Nanobody design against a Copia-like domain protein

The target is a retrotransposon Copia-like N-terminal domain-containing protein from Phaseoleae.

Target sequence: MNEITPNMESYLYLHPSESSIVALVSPALDSNNYHSWSRSMITVLSAKNKVEFVNGNAPEPLKTDRMYGAWCRCNNMVVSWIVHSVSISIRQSILWMDKVEEIWSDLKSRYS

Starting nanobody, numbered sequentially along the chain: QVQLVESGGGSVQAGGSLRLSCAASGQTSGIFIIGWFRQAPGKEREGVAALLVSDGSTYYADSVKGRFTVSLDNAKNTVYLQMNSLKPEDTALYYCAAVSVGYGGSDGSPLFNYWGQGTQVTVSA

In silico complex, binder last:
Amino acid sequence: MNEITPNMESYLYLHPSESSIVALVSPALDSNNYHSWSRSMITVLSAKNKVEFVNGNAPEPLKTDRMYGAWCRCNNMVVSWIVHSVSISIRQSILWMDKVEEIWSDLKSRYS
Amino acid sequence: QVQLVESGGGSVQAGGSLRLSCAASGQTSGIFIIGWFRQAPGKEREGVAALLVSDGSTYYADSVKGRFTVSLDNAKNTVYLQMNSLKPEDTALYYCAAVSVGYGGSDGSPLFNYWGQGTQVTVSA
């Protein structure tokens, strides 16, 4: 499996110093704060060059694509950031979803 | 790379208990979710229980709530599934699985990118 390392300008690049165990937005998403939470999340994700995962511009590549591994690591990083940025009750409903796009769409549908 | 090795499966009568173990080795620092799936013959694989490593919070499928407990022993890099009040419907191949933001993807799922080989649990009536 011949994986390619994305260049530093790509939205598939993960800076080695990024942490998966941090919340990007405080307070965490609850039933009352979706619009402020989502604006803040989009702002931080844009600064981290990851907004493509929530706006439909980072589709899952074919598993044979050399960027598949990089995509999965980025997807999982953004999932971890979302999981840490939502209330514990909301985590239960999204923990088993595979993709940021699915999670983001679900949260928008339920709380916007 | 992360390796997950399950143990503790077996046969038990309904109402009984089993404890499954999953030993994690390799580059485990990137794991942020670890847990258990199961697959019964002819059914899709389903999530059973999971633990968020950062704060230890736990999550369960409705069918197992109150009966199963997932826990983590950080010193041993081992996650456990304590299964009590077992029912014939719990008969399945149980997989340990992990979500890592570390090294690359694996079998079949972009989120859960590391999987064990599975351990069989059989519950007789």
């Amino acid at each position: 499996m011949n994986e390619i390392t994305p260049n530093m300008e790509s939205y598939l690049y993960l800076h080695p110093s990024e942490s998966s165990i941090v919340a990007l937005v405080s307070p965490a998403l609850d039933s009352n704060n979706y619009h402020s939470w989502s604006r803040s999340m989009i702002t931080v994700l844009s600064a981290k060059n990851k907004v493509e995962f929530v706006n439909g511009n980072a589709p899952e590549p074919l598993k044979t694509d050399r960027m598949y591994g990089a995509w999965c690591r980025c997807n999982n990083m953004v999932v971890s950031w979302i999981v840490h940025s939502v209330s514990i009750s909301i985590r239960q409903s999204i923990l088993w979803m595979d993709k940021v796009e699915e999670i983001w769409s679900d949260l928008k549908s339920r709380y916007s | 790379q992360v390796q997950l090795v399950e143990s503790g499966g077996g046969s038990v009568q309904a109402g009984g208990s089993l404890r499954l173990s999953c030993a994690a080795s390799g580059q485990t620092s990137g794991i942020f979710i670890i847990g258990w799936f199961r697959q019964a013959p002819g059914k899709e694989r389903e999530g059973v229980a999971a633990l968020l490593v950062s704060d230890g919070s736990t999550y369960y499928a409705d069918s197992v709530k109150g009966r199963f407990t997932v826990s983590l022993d950080n010193a041993k890099n081992t996650v456990y599934l304590q299964m009590n009040s077992l029912k014939p419907e719990d008969t399945a191949l149980y997989y340990c699985a992990a979500v890592s933001v570390g090294y690359g993807g694996s079998d079949g799922s972009p989120l859960f990118n590391y999987w064990g080989q599975g351990t069989q649990v059989t519950v007789s009536a």

Every structure and binding outcome here is a computational prediction, and nothing has been measured.

The first design makes two changes in the nanobody's CDR3, D107G and P110V, and is predicted to bind more tightly than the start. Position 107 has no stable contact with the target as either residue. Valine at 110 lies against target W71 and D98 as proline did, but lacks its backbone hydrogen bond to N76. Both changes may loosen the loop, and neither can be credited alone. This design becomes the template, on which further changes are made.

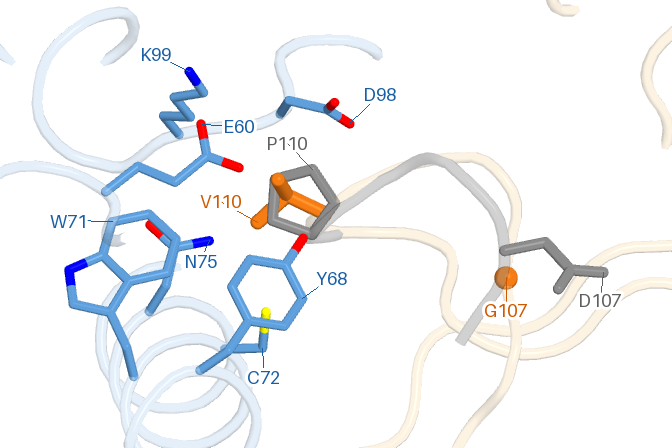
P110V and D107G near target W71 and D98, with old side chains gray, new ones orange and target residues blue. Dashes in these pictures mark polar contacts in a single prediction; some don't hold up in repeat predictions, and the text doesn't count them.

With Y59H in CDR2, predicted binding is reduced. Histidine touches the same target residues as tyrosine, R91, Q92 and L95, but the smaller, more polar ring may cover them less well. Nanobody S100 and V101 also lose contact with target N76. The template keeps Y59.

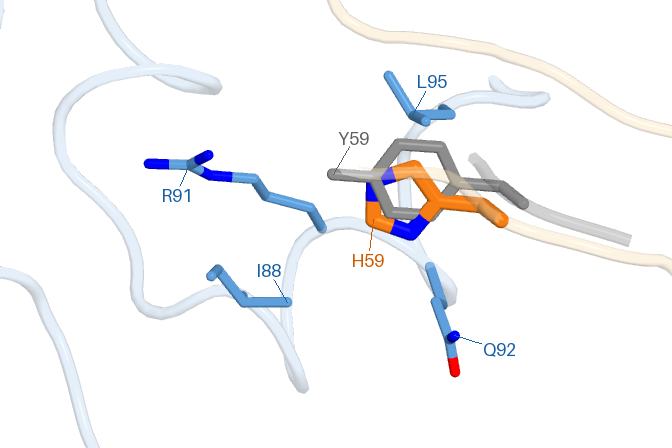
Y59H beside target R91, Q92 and L95.

Changing Y103I and L111T together in CDR3 leaves predicted binding essentially unchanged. Residue 103 keeps target R73 and lets go of E3. Threonine at 111 gives up leucine's contacts with target N76 and V79, while hydrogen bonding to D98 and the backbone of M97. Nanobody F32 reaches N76. Gains and losses may cancel, and neither change is kept.

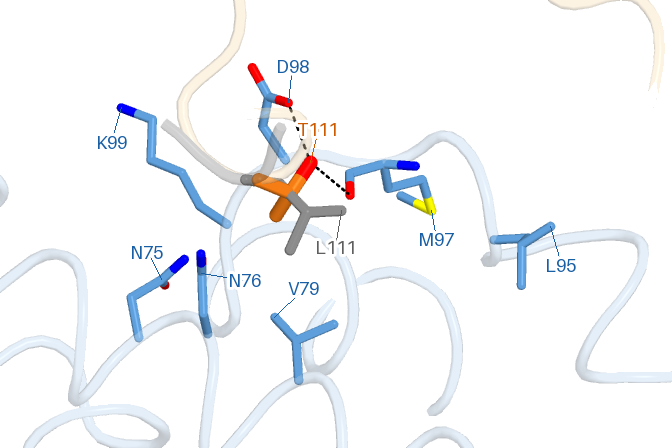
L111T among target N76, V79, M97 and D98.

The CDR2 change S57L ranks worse. Serine only grazes target R91, whereas leucine rests against R91 and Q92, and nanobody V110 loses its contact with D98. A greasy side chain may be a poor match for these polar neighbors, so added contact need not help. S57 stays.

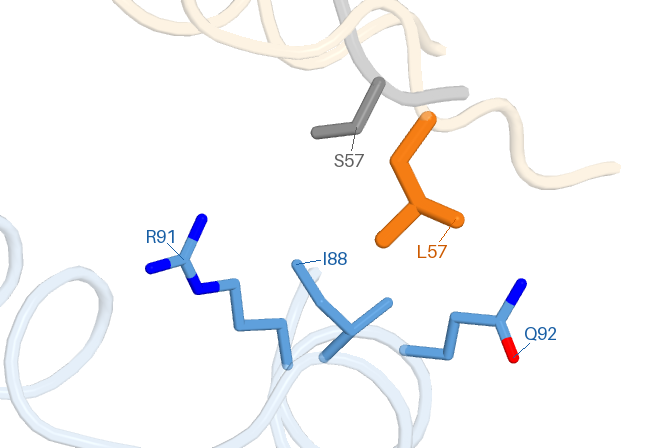
S57L next to target R91 and Q92.

A design with L52W in CDR2 and V101Y in CDR3 is predicted to bind far more weakly. In the template, L52 sits on target V83 and H84, and V101 on S20, N76 and M77. With both enlarged, the nanobody cannot be placed reliably on the target. Crowding is plausible at either site, and both changes are dropped.

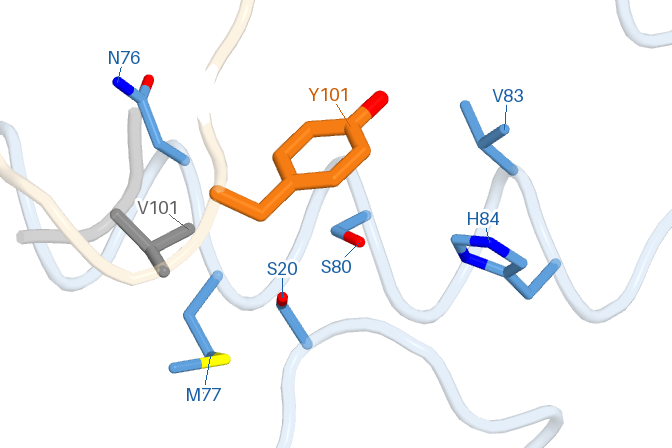
V101Y with target S20, N76 and M77.

L111G in CDR3 improves predicted binding. Glycine gives up leucine's packing against target N76, V79 and D98 and its backbone hydrogen bond to D98, but retains the one to N76. Nanobody F32 now meets V79, and V110 meets C72 and N75. Removing the side chain seems to let its neighbors settle against the target helix. This is the new template.

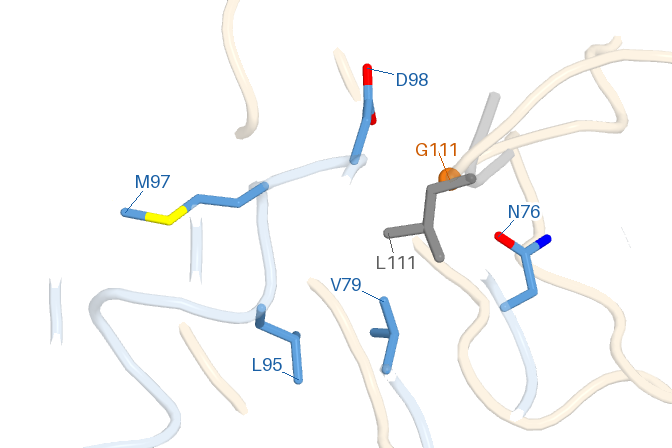
L111G near target N76, V79 and D98.

The pair D55S in CDR2 and F112L in CDR3 is far inferior by the score. D55 forms a salt bridge with target R91, and F112 lies against W96. Removing both the charge and the aromatic ring leaves no dependable model of the complex. Either loss could be responsible, and the template retains both residues.

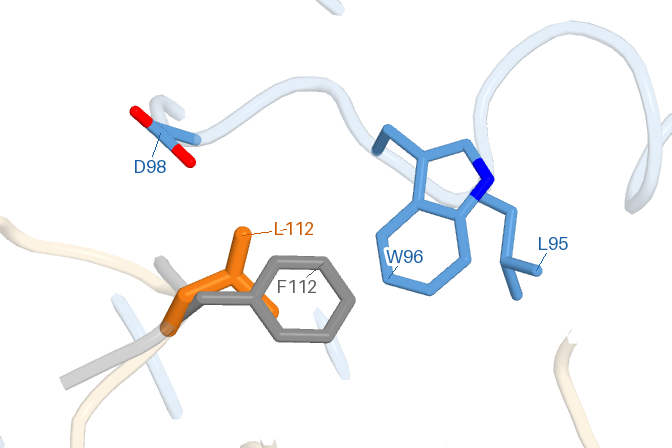
F112L beside target L95, W96 and D98.

With A50R in CDR2 and G108A in CDR3, the design is predicted to bind more weakly. Arginine keeps alanine's contact with target W96 and adds a hydrogen bond to the backbone of L95. However, nanobody framework residue F37 loses W96, L52 loses H84, and Y59 loses a hydrogen bond to R91. Residue 108 hardly meets the target in either form. The long arginine may push its neighbors away, although its effect is not isolated. Neither change carries forward.

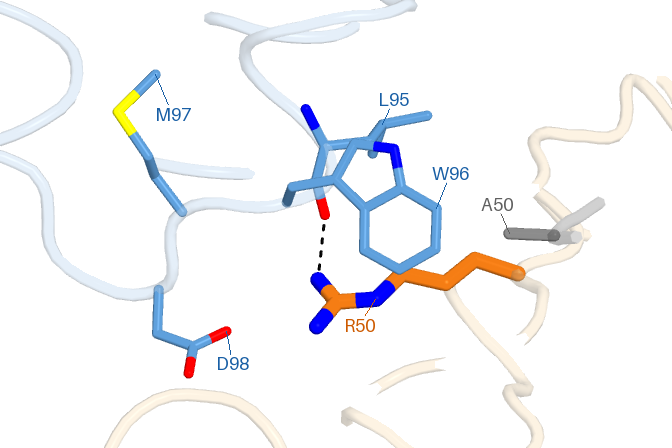
A50R against target L95 and W96.

S54D in CDR2 ranks worse than the template. Aspartate preserves serine's contact with target I21 and its hydrogen bond to H84. Around it, though, nanobody L52 comes off V83 and H84, and F32 shifts from V79 onto those two. A charge beside the nonpolar I21 may disturb this patch, and serine is retained.

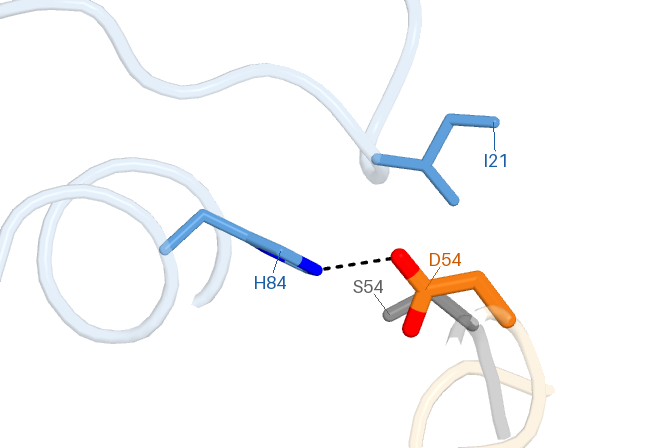
S54D with target I21 and H84.

For L52K, also in CDR2, predicted binding is sharply reduced. Leucine packs against target V83, H84 and R91, while the lysine design yields no trustworthy placement. Lysine would bring a positive charge onto a valine and close to an arginine, which is probably costly. L52 remains.

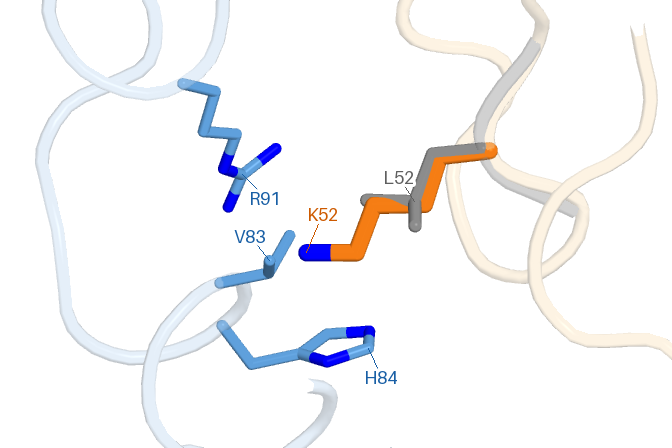
L52K, laid onto the earlier design's pose, near target V83, H84 and R91.

The CDR3 change V101Q ranks far worse. Glutamine still touches target S20 and M77 but loses valine's contact with N76. Nanobody F32 also leaves V79, and V110 leaves C72 and N75. A compact nonpolar residue here appears to seat the loop on the helix, so the template keeps valine.

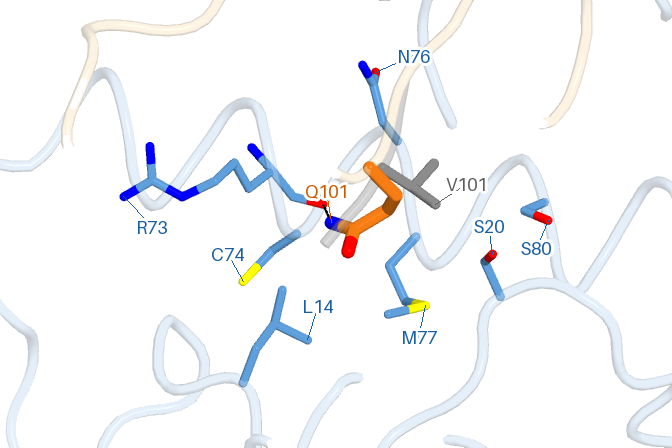
V101Q among target S20, N76 and M77.

G105N in CDR3 scores about level with the template. Glycine makes no lasting contact, asparagine only brushes target R73, and nanobody V110 loses N75. This position probably lies too far out to matter much, and the change is not adopted.

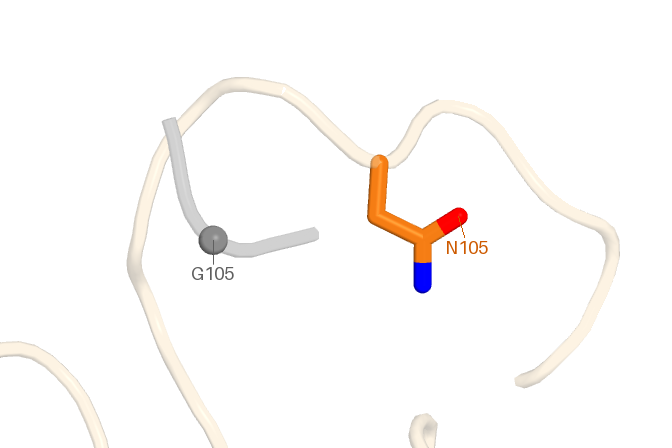
G105N, with the old binder laid onto the new pose and no target residue close enough to draw.

With F32W in CDR1, predicted binding is about the same. Phenylalanine covers target V79 and S80, and tryptophan extends this to S20, V83 and H84. Nanobody S109 gains a backbone hydrogen bond to N76 as S100 loses one, while L52 loses V83 and V110 loses N75. The larger ring seems to redistribute contacts without net benefit. F32 stays.

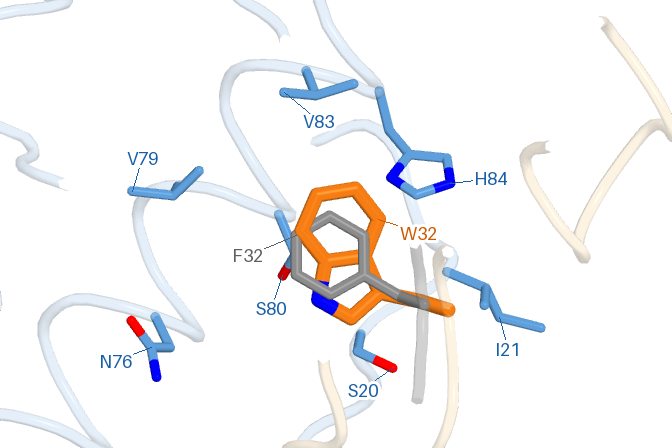
F32W over target S20, V79, S80, V83 and H84.

Combining V101Y and S109A in CDR3 gives a design that is inferior by the score. Residue 109 only skims target Y68, C72 and N76, before and after. Tyrosine at 101 keeps S20 and M77 but loses N76, and nanobody F32 loses V79. Glutamine caused those same losses, which suggests that 101 has little room, though S109A may contribute. Both changes are discarded.

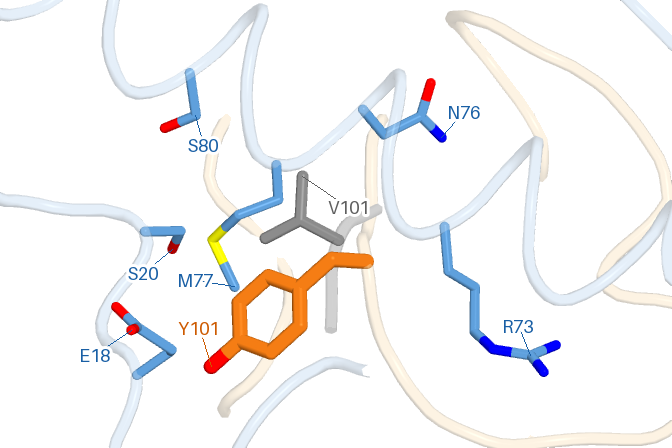
V101Y near target S20, N76 and M77.

Y103E in CDR3 makes little difference to predicted binding. In this template, tyrosine touches target L14 and hydrogen bonds to its backbone, whereas glutamate has no consistent partner. Those contacts apparently add little, in line with the earlier tolerance of isoleucine. The template keeps tyrosine.

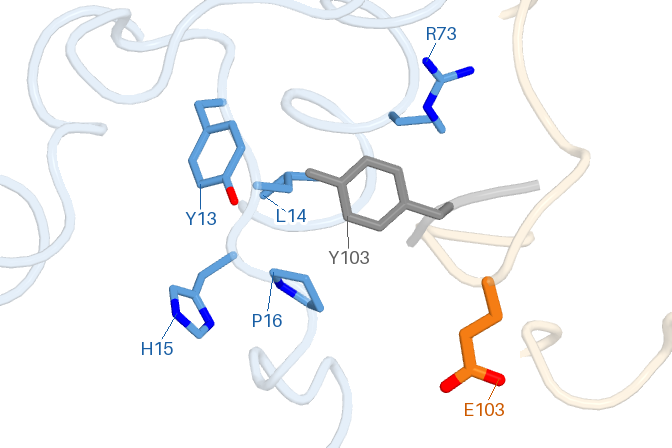
Y103E near target L14 and R73.

The design with G102D in CDR3 is predicted to bind more tightly. Glycine is barely within reach of target R73, and aspartate makes no persistent contact, so direct contacts do not explain the gain. Nanobody Y103 now lies against C72 and forms a backbone hydrogen bond to R73, and F32 gains N76, while V110 loses C72. Aspartate may favor a better loop shape. This design becomes the template.

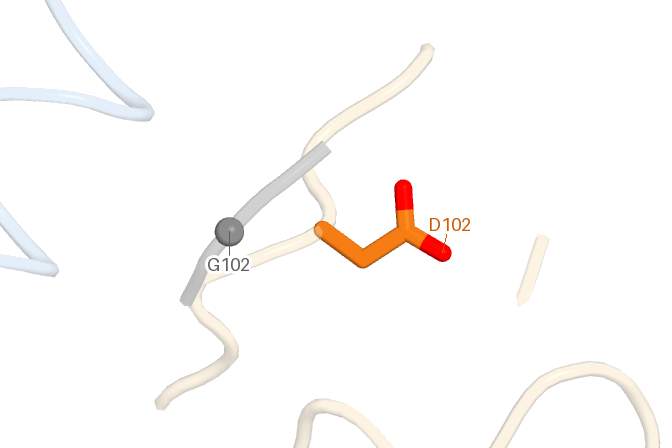
G102D, with the old binder laid onto the new pose and no target residue near enough to show.

G111R in CDR3 greatly reduces predicted binding. Arginine keeps the backbone hydrogen bond to target N76, packs against V79, L95, M97 and D98, and hydrogen bonds to the backbones of L95 and M97. Yet nanobody F32 loses V79 and V110 loses K99. As with leucine, a side chain reaching V79 seems to displace F32, and partly burying a charge may add to the cost. Glycine is kept.

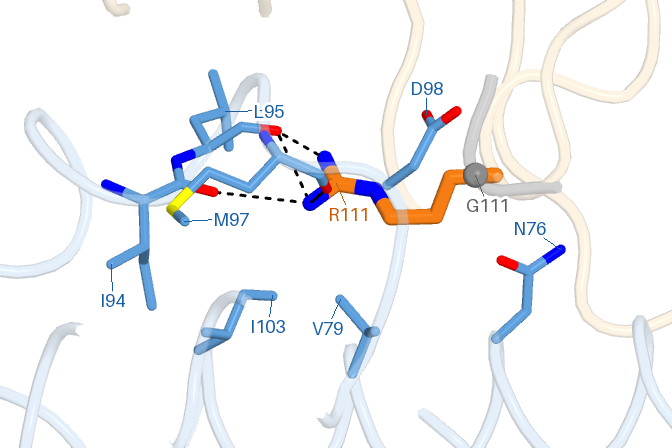
G111R among target V79, L95, M97 and D98.

Together, D55Q in CDR2 and S100H in CDR3 rank far worse. Glutamine replaces the salt bridge to target R91 with a hydrogen bond, and histidine loses serine's backbone hydrogen bond to N76. Nanobody F32 also loses N76 and Y59 its hydrogen bond to R91, although V110 regains C72. Two polar anchors seem to weaken at once, and their shares cannot be separated. The template stands.

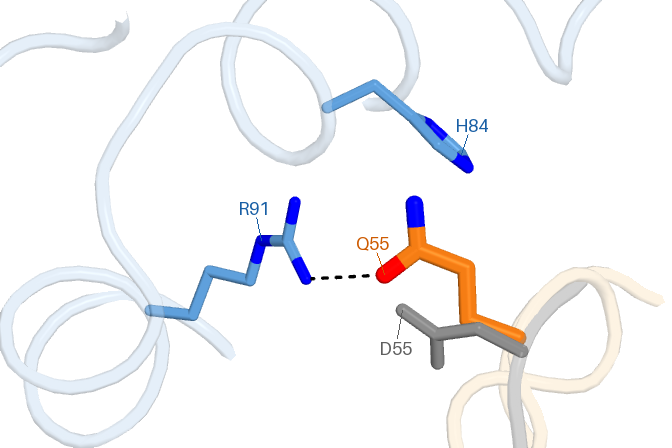
D55Q beside target H84 and R91.

The best design overall carries G102D, D107G, P110V and L111G, all in CDR3. It ranks far better than the start, and its interface is predicted with confidence.

Final sequence: QVQLVESGGGSVQAGGSLRLSCAASGQTSGIFIIGWFRQAPGKEREGVAALLVSDGSTYYADSVKGRFTVSLDNAKNTVYLQMNSLKPEDTALYYCAAVSVDYGGSGGSVGFNYWGQGTQVTVSA

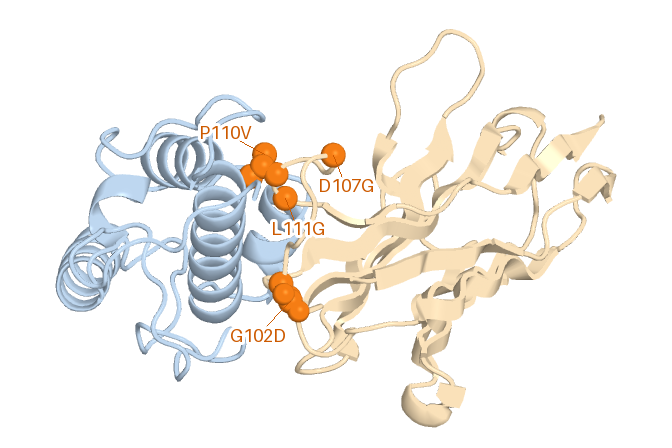
The final complex, with the target pale blue, the nanobody pale orange and side chains that differ from the start as orange spheres.

The predictions favor a binder that lies closely along the target helix from W71 to H84. Target N76 takes backbone hydrogen bonds from nanobody S100 and G111. Around it, the preference is for compact nonpolar valine at 101, an aromatic ring at 32 over V79 and S80, and no side chain at 111. Valine at 110 covers target W71, N75 and D98, and aspartate at 102 appears to help indirectly.

In CDR2, the predictions favor leucine at 52 on target V83 and H84, small neutral serine at 54 by I21 and H84, and tyrosine at 59 across R91, Q92 and L95. Aspartate at 55 pairs with R91, and nanobody F37, A50 and F112 meet W96, although the evidence for positions 50, 55 and 112 comes only from paired changes.

The changes to avoid are positive charge at nanobody 52 or 111, and probably 50, negative charge at 54, leucine at 57, and larger residues at 101. Positions 103 and 105 appear more tolerant. On this target, extra contacts from one side chain are not predicted to help when its neighbors lose theirs.